# A minibinder on the surface of acyl-CoA thioester hydrolase

The surface of acyl-CoA thioester hydrolase that this binder covers is made mostly of loops and strands, with a short stretch of helix. It mixes exposed phenylalanines and prolines with charged side chains, several of them arginines. The binder is a helical miniprotein of 87 residues.

Target sequence: MSEGNSLNWDLPEPFIMPIEVGDEDTDRLGHANNVVYVRWLEEISWQHIESLGMTWELHEKTGKAMAITRTEIDYLASANAGDRLILGTWLTGFDGRFRSARQFQLIRESDGKTLVRAVSTHACVNMKSQRPSRMPAEFARILGDAMVPGGRGFDAAFDSTP

Starting binder sequence: SEETEFLEELDEFQRNVEAGKTTDQELKEFALFIMLNLPFMPLAIAQETLRVLKKLLPKMSPEAKKVYRKVIKEVKKRIEKAKREQQ

This is the structural model for those sequences.
């Protein structure tokens, strides 16, 4: 791992995605649009699970996918055009059968400051019907093996159930 | 079908609870699975879910009972809504 790991990550061994903020990502104040952060969270999430072996081919084979059910984003500071950022992510929640959760941290390389923290939760669904489903064994193995302890899990989502 | 899949999960859940093989965490996880399925439940499935949950409630820990009382309330609401949808 490179010495660029001087960055202060919330958890060990993030999966990372470098980002260069372009003018097309910013508003007229020169700040990255809030919607762009959501796009980046989705991009790294797909890259991460693909790197773990949850390929599109496996999704097609099983007919199942992990569909987002909630995203929480804390915007701590703005990213500006020309900034070089590193987005990191971890799988931090896994119930063995139905749901997973992940945590995100967006850091600016130049000053090491965290710009965004986020959490997402996902539920396994049948891709055709979009109805909740049990994870195939392959998903459960891959997600379970990739879990990082000590992060934020499902507690907020469960507490908000009526 | 999706209804068949849900009923199979419910049946497995019932067997595991009755056998004493279910932790409080697993009970909480299944509660959320039920909640996520509620908007899609036809009347007959919601009625069967209620029947099973009422039978299992006495076997649960006090903490799990608190969770499942809330789930039962929501299943009852779904049953009433599903009755109106059929009329």
């Amino acid at each position: 791992m490179s010495e660029g790991n001087s960055l202060n990550w919330d958890l060990p061994e993030p999966f990372i995605m470098p980002i260069e903020v372009g003018d097309e990502d910013t508003d007229r104040l020169g700040h990255a649009n809030n919607v762009v952060y959501v796009r980046w969270l989705e991009e790294i999430s797909w890259q991460h699970i693909e790197s773990l072996g949850m390929t599109w081919e496996l999704h097609e084979k099983t007919g199942k996918a992990m569909a987002i059910t909630r995203t929480e984003i804390d915007y701590l500071a703005s990213a500006n055009a020309g900034d070089r950022l590193i987005l990191g992510t971890w799988l931090t929640g896994f119930d063995g059968r139905f749901r997973s959760a992940r945590q995100f941290q967006l850091i600016r390389e130049s000053d090491g400051k965290t710009l965004v923290r986020a959490v997402s939760t996902h539920a396994c669904v049948n891709m055709k019907s979009q109805r909740p489903s049990r994870m195939p064994a392959e998903f459960a193995r891959i997600l379970g093996d990739a879990m990082v302890p000590g992060g934020r899990g499902f507690d907020a989502a469960f507490d908000s159930t009526p | 079908s999706e209804e068949t899949e849900f009923l199979e999960e419910l049946d497995e859940f019932q067997r595991n609870v009755e056998a004493g093989k279910t932790t409080d965490q697993e009970l909480k996880e299944f509660a959320l699975f039920i909640m996520l399925n509620l908007p899609f439940m036809p009347l007959a499935i919601a009625q069967e879910t209620l029947r099973v949950l009422k039978k299992l409630l006495p076997k649960m820990s006090p903490e799990a009972k608190k969770v499942y009382r809330k789930v039962i309330k929501e299943v009852k609401k779904r049953i009433e809504k599903a009755k109106r949808e059929q009329q």

Every structure here, and every gain, loss or tie in binding, is computed rather than measured. Each mutant is made from and compared with the parent sequence, meaning the best design up to that point.

## Helix 2 opposite target R99

The E29N mutant shows a gain in predicted affinity. The starting design has no reliably modelled placement on the target, so there are no earlier contacts to compare. The new N29, in binder helix 2, lies against target R99 and hydrogen-bonds to it. Target D95 is nearby, so exchanging a carboxylate for a neutral amide may relieve charge repulsion. This mutant becomes the parent sequence.

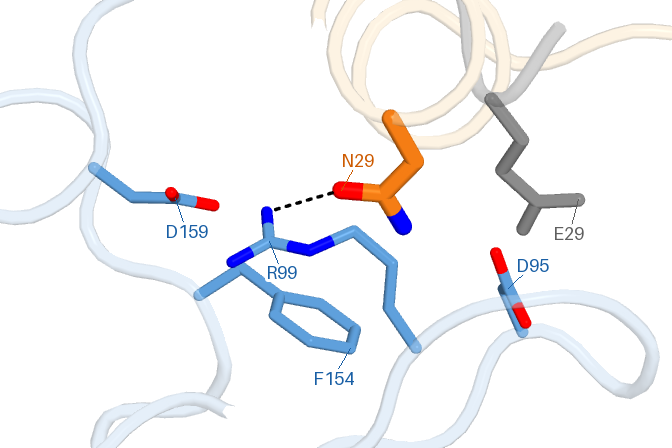
E29N with target D95, R99 and F154, showing the old side chain in gray, the new one in orange and target residues in blue. In every panel, a dashed line is a polar contact in that particular model; the discussion ignores those that don't recur across predictions.

After E3D and L32A, predicted binding is better than that of the parent sequence. Binder position 3, in a loop, keeps its salt bridge to target R131, and position 32 still rests on target R99. Around them, binder L36 gains contact with R99, binder N29 moves from R99 to target D95, and binder Q25 leaves target F154. The smaller alanine may let helix 2 settle differently, though neither replacement is tested alone. Both are carried forward.

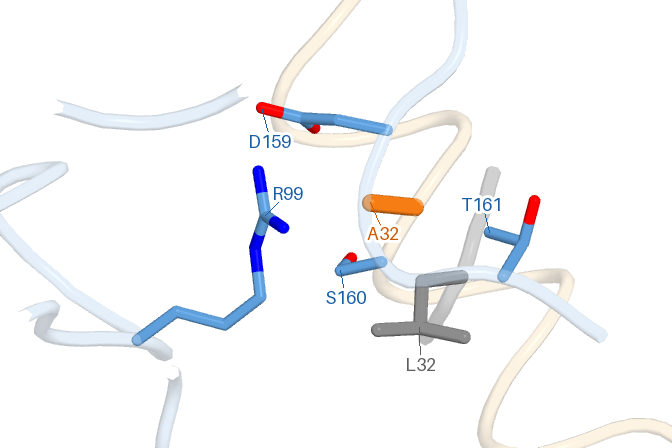
L32A with target R99, D159, S160 and T161.

Introduced into the parent sequence, A32G produces a loss in computed binding. Alanine's methyl group sits against target R99, whereas glycine only grazes target R99 and F158. The loss probably reflects both the missing contact and glycine's tendency to loosen a helix. A32 stays.

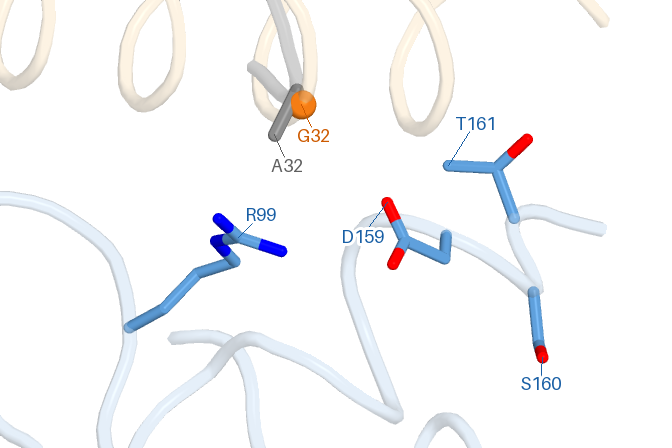
A32G with target R99, D159, S160 and T161.

## Helices 1 and 2 along the target's loops

For this binder, E12W with F33L is predicted to be binding-neutral. In helix 1, binder E12 forms salt bridges to target R97 and R134, while tryptophan finds no lasting partner. Binder F33 touches target F98, P132 and S133, while leucine reaches only F98. Binder E5 and E8 pick up contacts with target R134, which may offset these losses. Neither replacement is kept.

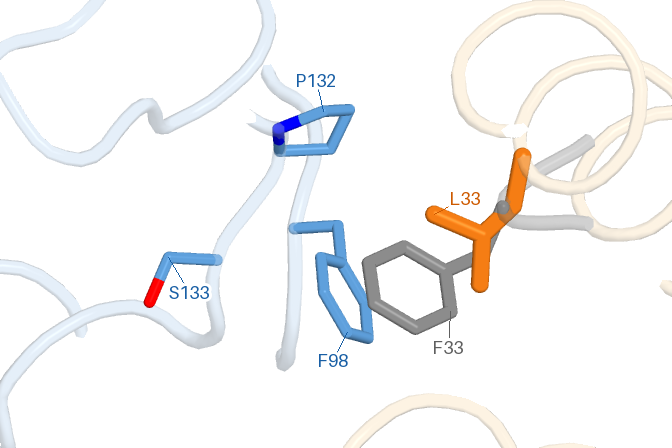
F33L with target F98, P132 and S133.

If the binder takes on E5S and F33H, its engagement with the target is expected to be impaired. Serine gives up all the contacts of binder E5, including a salt bridge to target K64 and a hydrogen bond to the backbone of target R134. Histidine keeps the neighbours of F33 but offers them a more polar ring. Either change could be responsible, and the parent sequence stands.

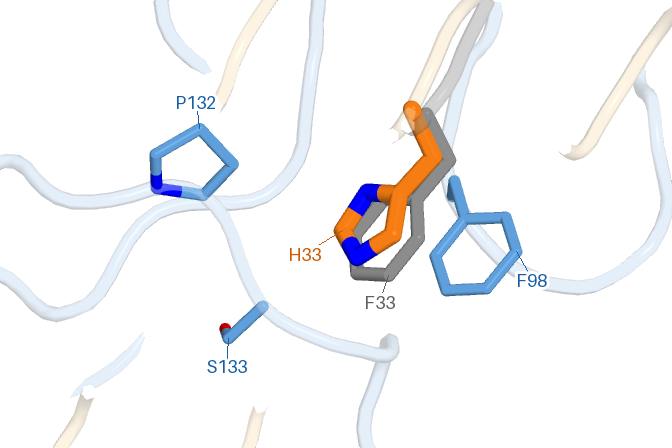
F33H with target F98, P132 and S133.

With E12D and M35Y, the binder is modelled to hold the target about as tightly as the parent sequence does. The shorter D12 keeps the salt bridge to target R97 but loses the one to R134. At position 35 in helix 2, tyrosine retains methionine's contact with target F158 and adds target P162. The effects may cancel, or both may be small. Neither replacement is adopted.

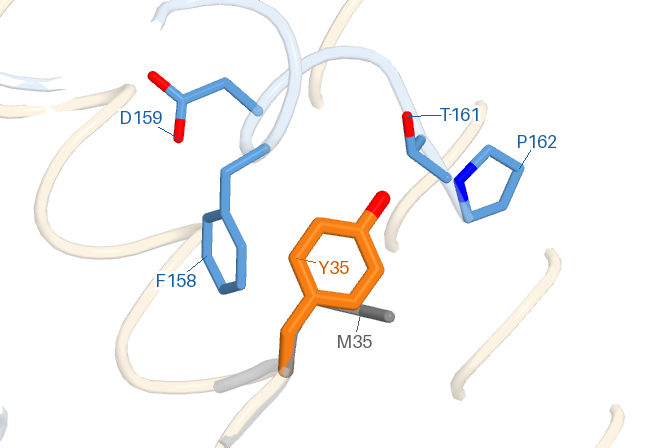
M35Y with target F158, T161 and P162.

The mutant carrying F33Q and F40E loses predicted affinity. Binder Q33 touches target F98 but lets go of P132 and S133. Binder F40 lies on target R131 and P132, whereas glutamate makes no stable contact despite the nearby positive charge. Swapping two rings for polar groups plausibly leaves the target's proline less well covered. Both phenylalanines stay.

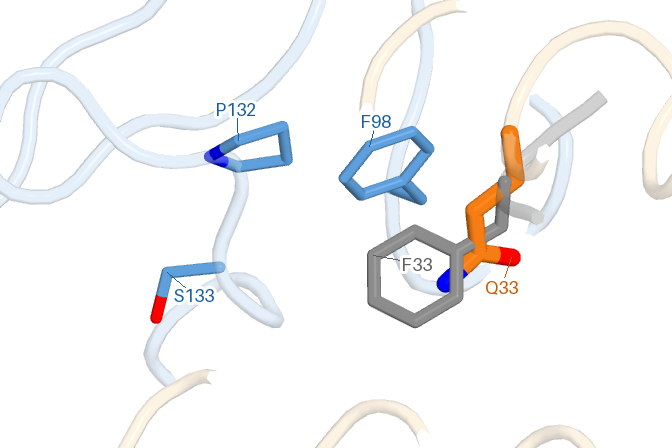
F33Q with target F98, P132 and S133.

Computed binding after M35S is on par with that of the parent sequence. Serine gives up methionine's contact with target F158. Elsewhere, binder N37 gains a hydrogen bond to target R131, and binder E5 loses its bond to the backbone of target R134. Together with the tyrosine result, this suggests that position 35 contributes little. M35 is retained.

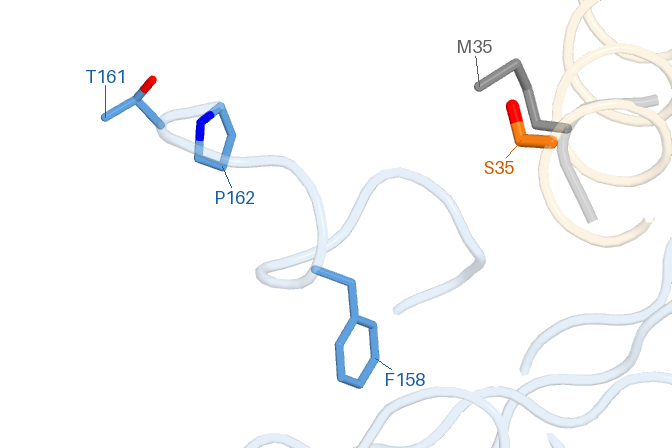
M35S with target F158, T161 and P162.

## The flanks near target F154 and R131

Placed in the parent sequence, N29Y and L36V produce a loss in predicted binding. Binder Y29 keeps asparagine's contact with target D95 and adds target F154. Binder L36 spans target R99 and P132, but valine reaches only P132, and binder F30 and F33 also lose contacts. A shorter, β-branched residue may seat helix 2 less well. The pair is set aside.

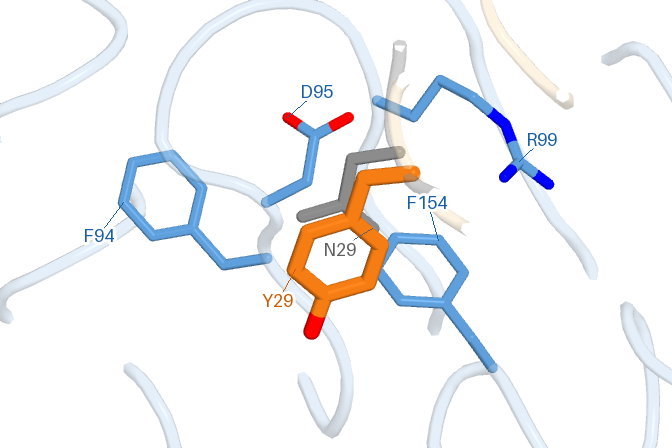
N29Y with target F94, D95, R99 and F154.

N29Y combined with I45E is predicted to help binding greatly. Tyrosine again touches target D95 and F154. In helix 3, binder I45 has no consistent target partner, but glutamate forms a salt bridge with target R131. That arginine also gains a hydrogen bond from binder N37, while binder D3 leaves it for target S129.

Because Y29 appears in both a loss and a large gain, its companion replacement evidently matters. The new salt bridge is a plausible contributor, but tyrosine's own share is unknown. This mutant becomes the parent sequence.

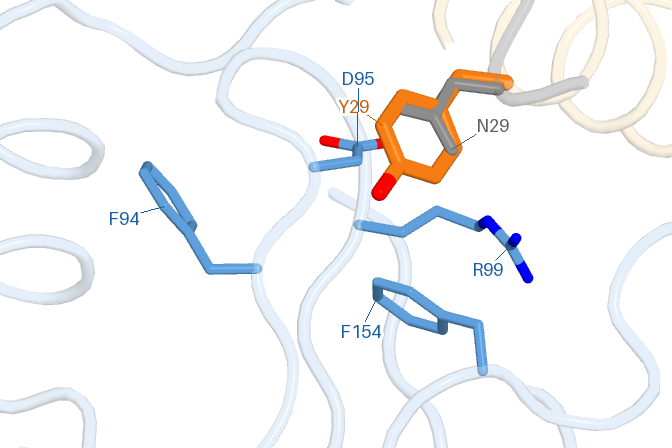
N29Y among target F94, D95, R99 and F154.

## The face toward target F98 and P132

If the binder takes on L27I and F33Y, its modelled engagement weakens. Position 27 in helix 2 makes no persistent target contact with either side chain. Binder Y33 keeps target F98 and P132 but loses S133, and binder E5 loses its salt bridge to target K64 as its contacts shift. The added hydroxyl may fit poorly, or isoleucine may disturb the helix. Neither is kept.

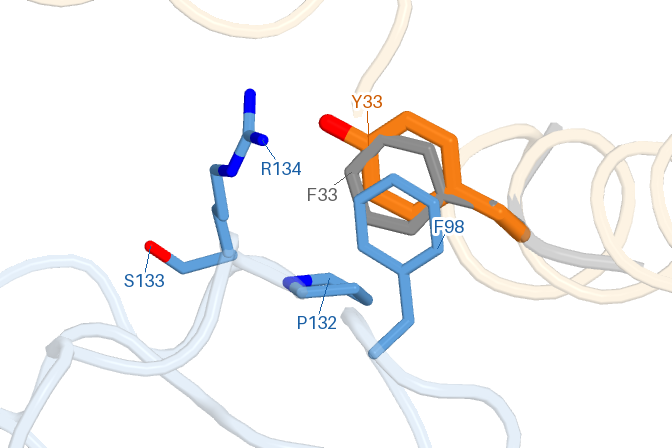
F33Y with target F98, P132, S133 and R134.

With F30Y and E45S, the binder is predicted to hold the target more loosely. Either ring at binder position 30 lies against target F98, but S45 loses the salt bridge to target R131. Binder D3 returns to that arginine, apparently without making up the difference. This fits a useful role for E45, although the tyrosine may also carry a cost. The parent sequence is unchanged.

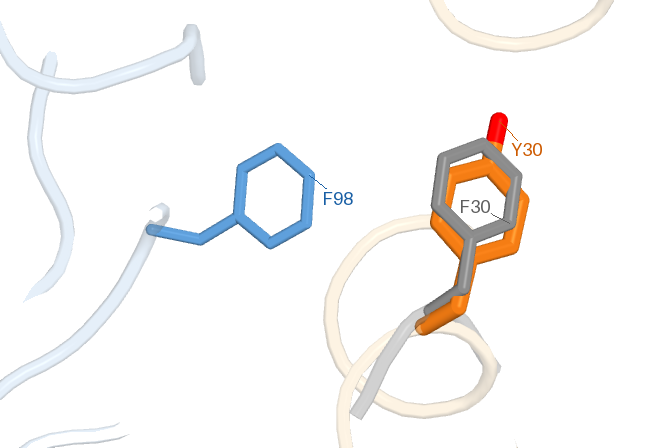
F30Y beside target F98.

The mutant with L36H and E45D shows a large loss of predicted affinity. Binder H36 keeps target P132 but trades R99 for T69, putting a polar ring where leucine sat. Binder D45 has the same charge as glutamate but is one methylene shorter and scarcely reaches target R131. Poorer packing and the broken salt bridge may both contribute, and both replacements are dropped.

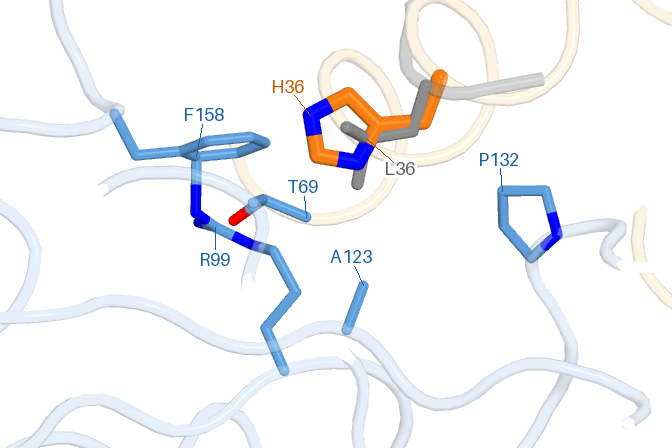
L36H with target T69, R99, A123 and P132.

After F30L and A31E, computed binding is worse than that of the parent sequence. Leucine loses the ring-to-ring contact that binder F30 makes with target F98. Binder A31 only brushes target F158, and glutamate there adds a charge with no regular target partner. The lost aromatic contact is a reasonable explanation, but it is not tested separately. F30 and A31 remain.

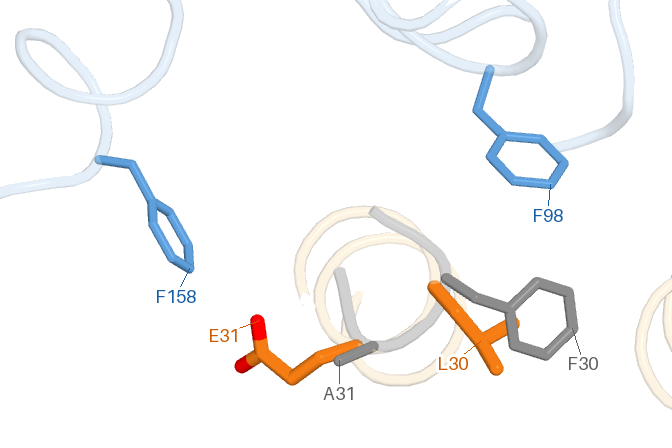
F30L and A31E with target F98 and F158.

Introduced together, F33Y and L36F produce a large loss in predicted binding. Binder Y33 loses target P132, while binder F36 keeps leucine's contacts with target R99 and P132 and adds T69. The contacts alone do not explain so large a drop. Two enlarged side chains about a helical turn apart may crowd the interface. Neither is carried forward.

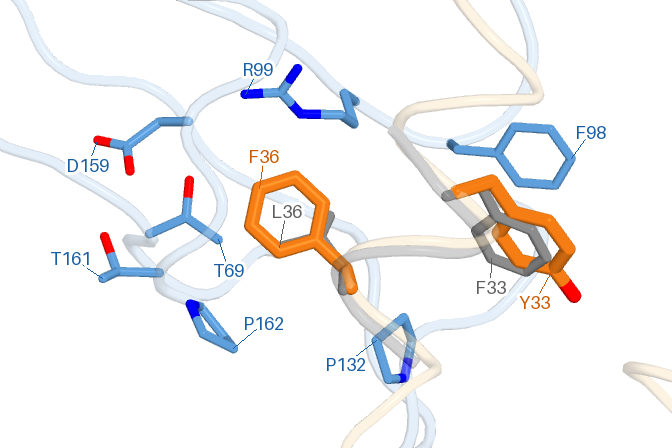
F33Y and L36F with target T69, F98, R99 and P132.

For this binder, L36A with P42A is expected to hinder binding severely. Binder A36 touches target F98 and P132 but no longer reaches R99. Loop residue P42 of the binder has only a glancing contact with target R131, which alanine does not sustain. An underfilled space at position 36 is a likely cause, though removing proline could also loosen the loop. The parent sequence stands.

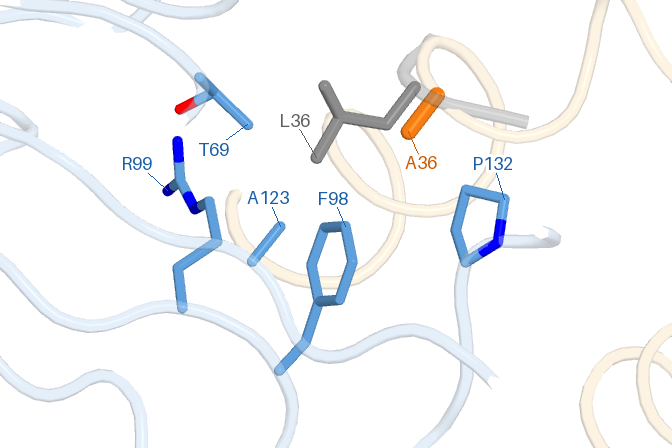
L36A with target F98, R99 and P132.

## The interface as a whole

The best design is the mutant that adds N29Y and I45E. Relative to the start it carries E3D, E29Y, L32A and I45E, and it has far better predicted binding and a confidently modelled interface.

Final binder sequence: SEDTEFLEELDEFQRNVEAGKTTDQELKYFAAFIMLNLPFMPLAEAQETLRVLKKLLPKMSPEAKKVYRKVIKEVKKRIEKAKREQQ

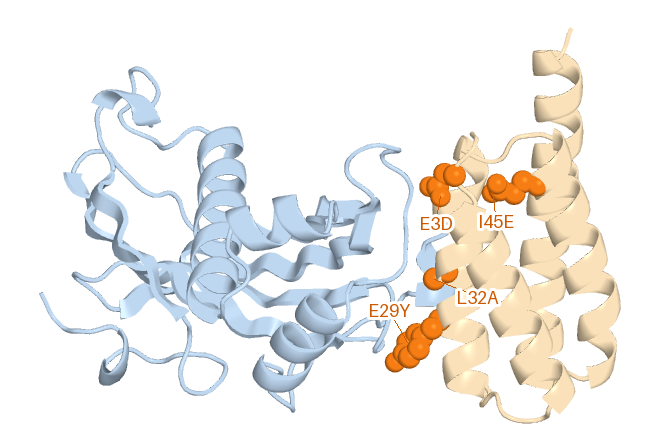
The final complex, with the target in pale blue, the binder in pale orange and side chains that differ from the start as orange spheres.

The predictions favor a nonpolar face on helix 2: binder F30 and F33 against target F98, and binder F33, L36 and F40 around target P132. Leucine appears to have the best size and shape at position 36, since every mutant with alanine, valine, histidine or phenylalanine there fares worse, though each carries a second replacement. At position 33, leucine is tolerated in one pairing, while mutants with histidine, glutamine or tyrosine lose ground.

Beside this face, the predictions favor alanine at binder position 32 and an uncharged residue at position 29, near target D95. Position 35 accepts both small and large side chains. Around the edge, the favored design meets the target's positive charges with glutamates: binder E5 with target K64, binder E45 with target R131, and the apparently more dispensable binder E12 with target R97 and R134.

The predictions argue against glutamate at position 29, glycine at position 32, a shorter side chain at position 45, and polar groups or extra bulk on the face that covers target F98 and P132.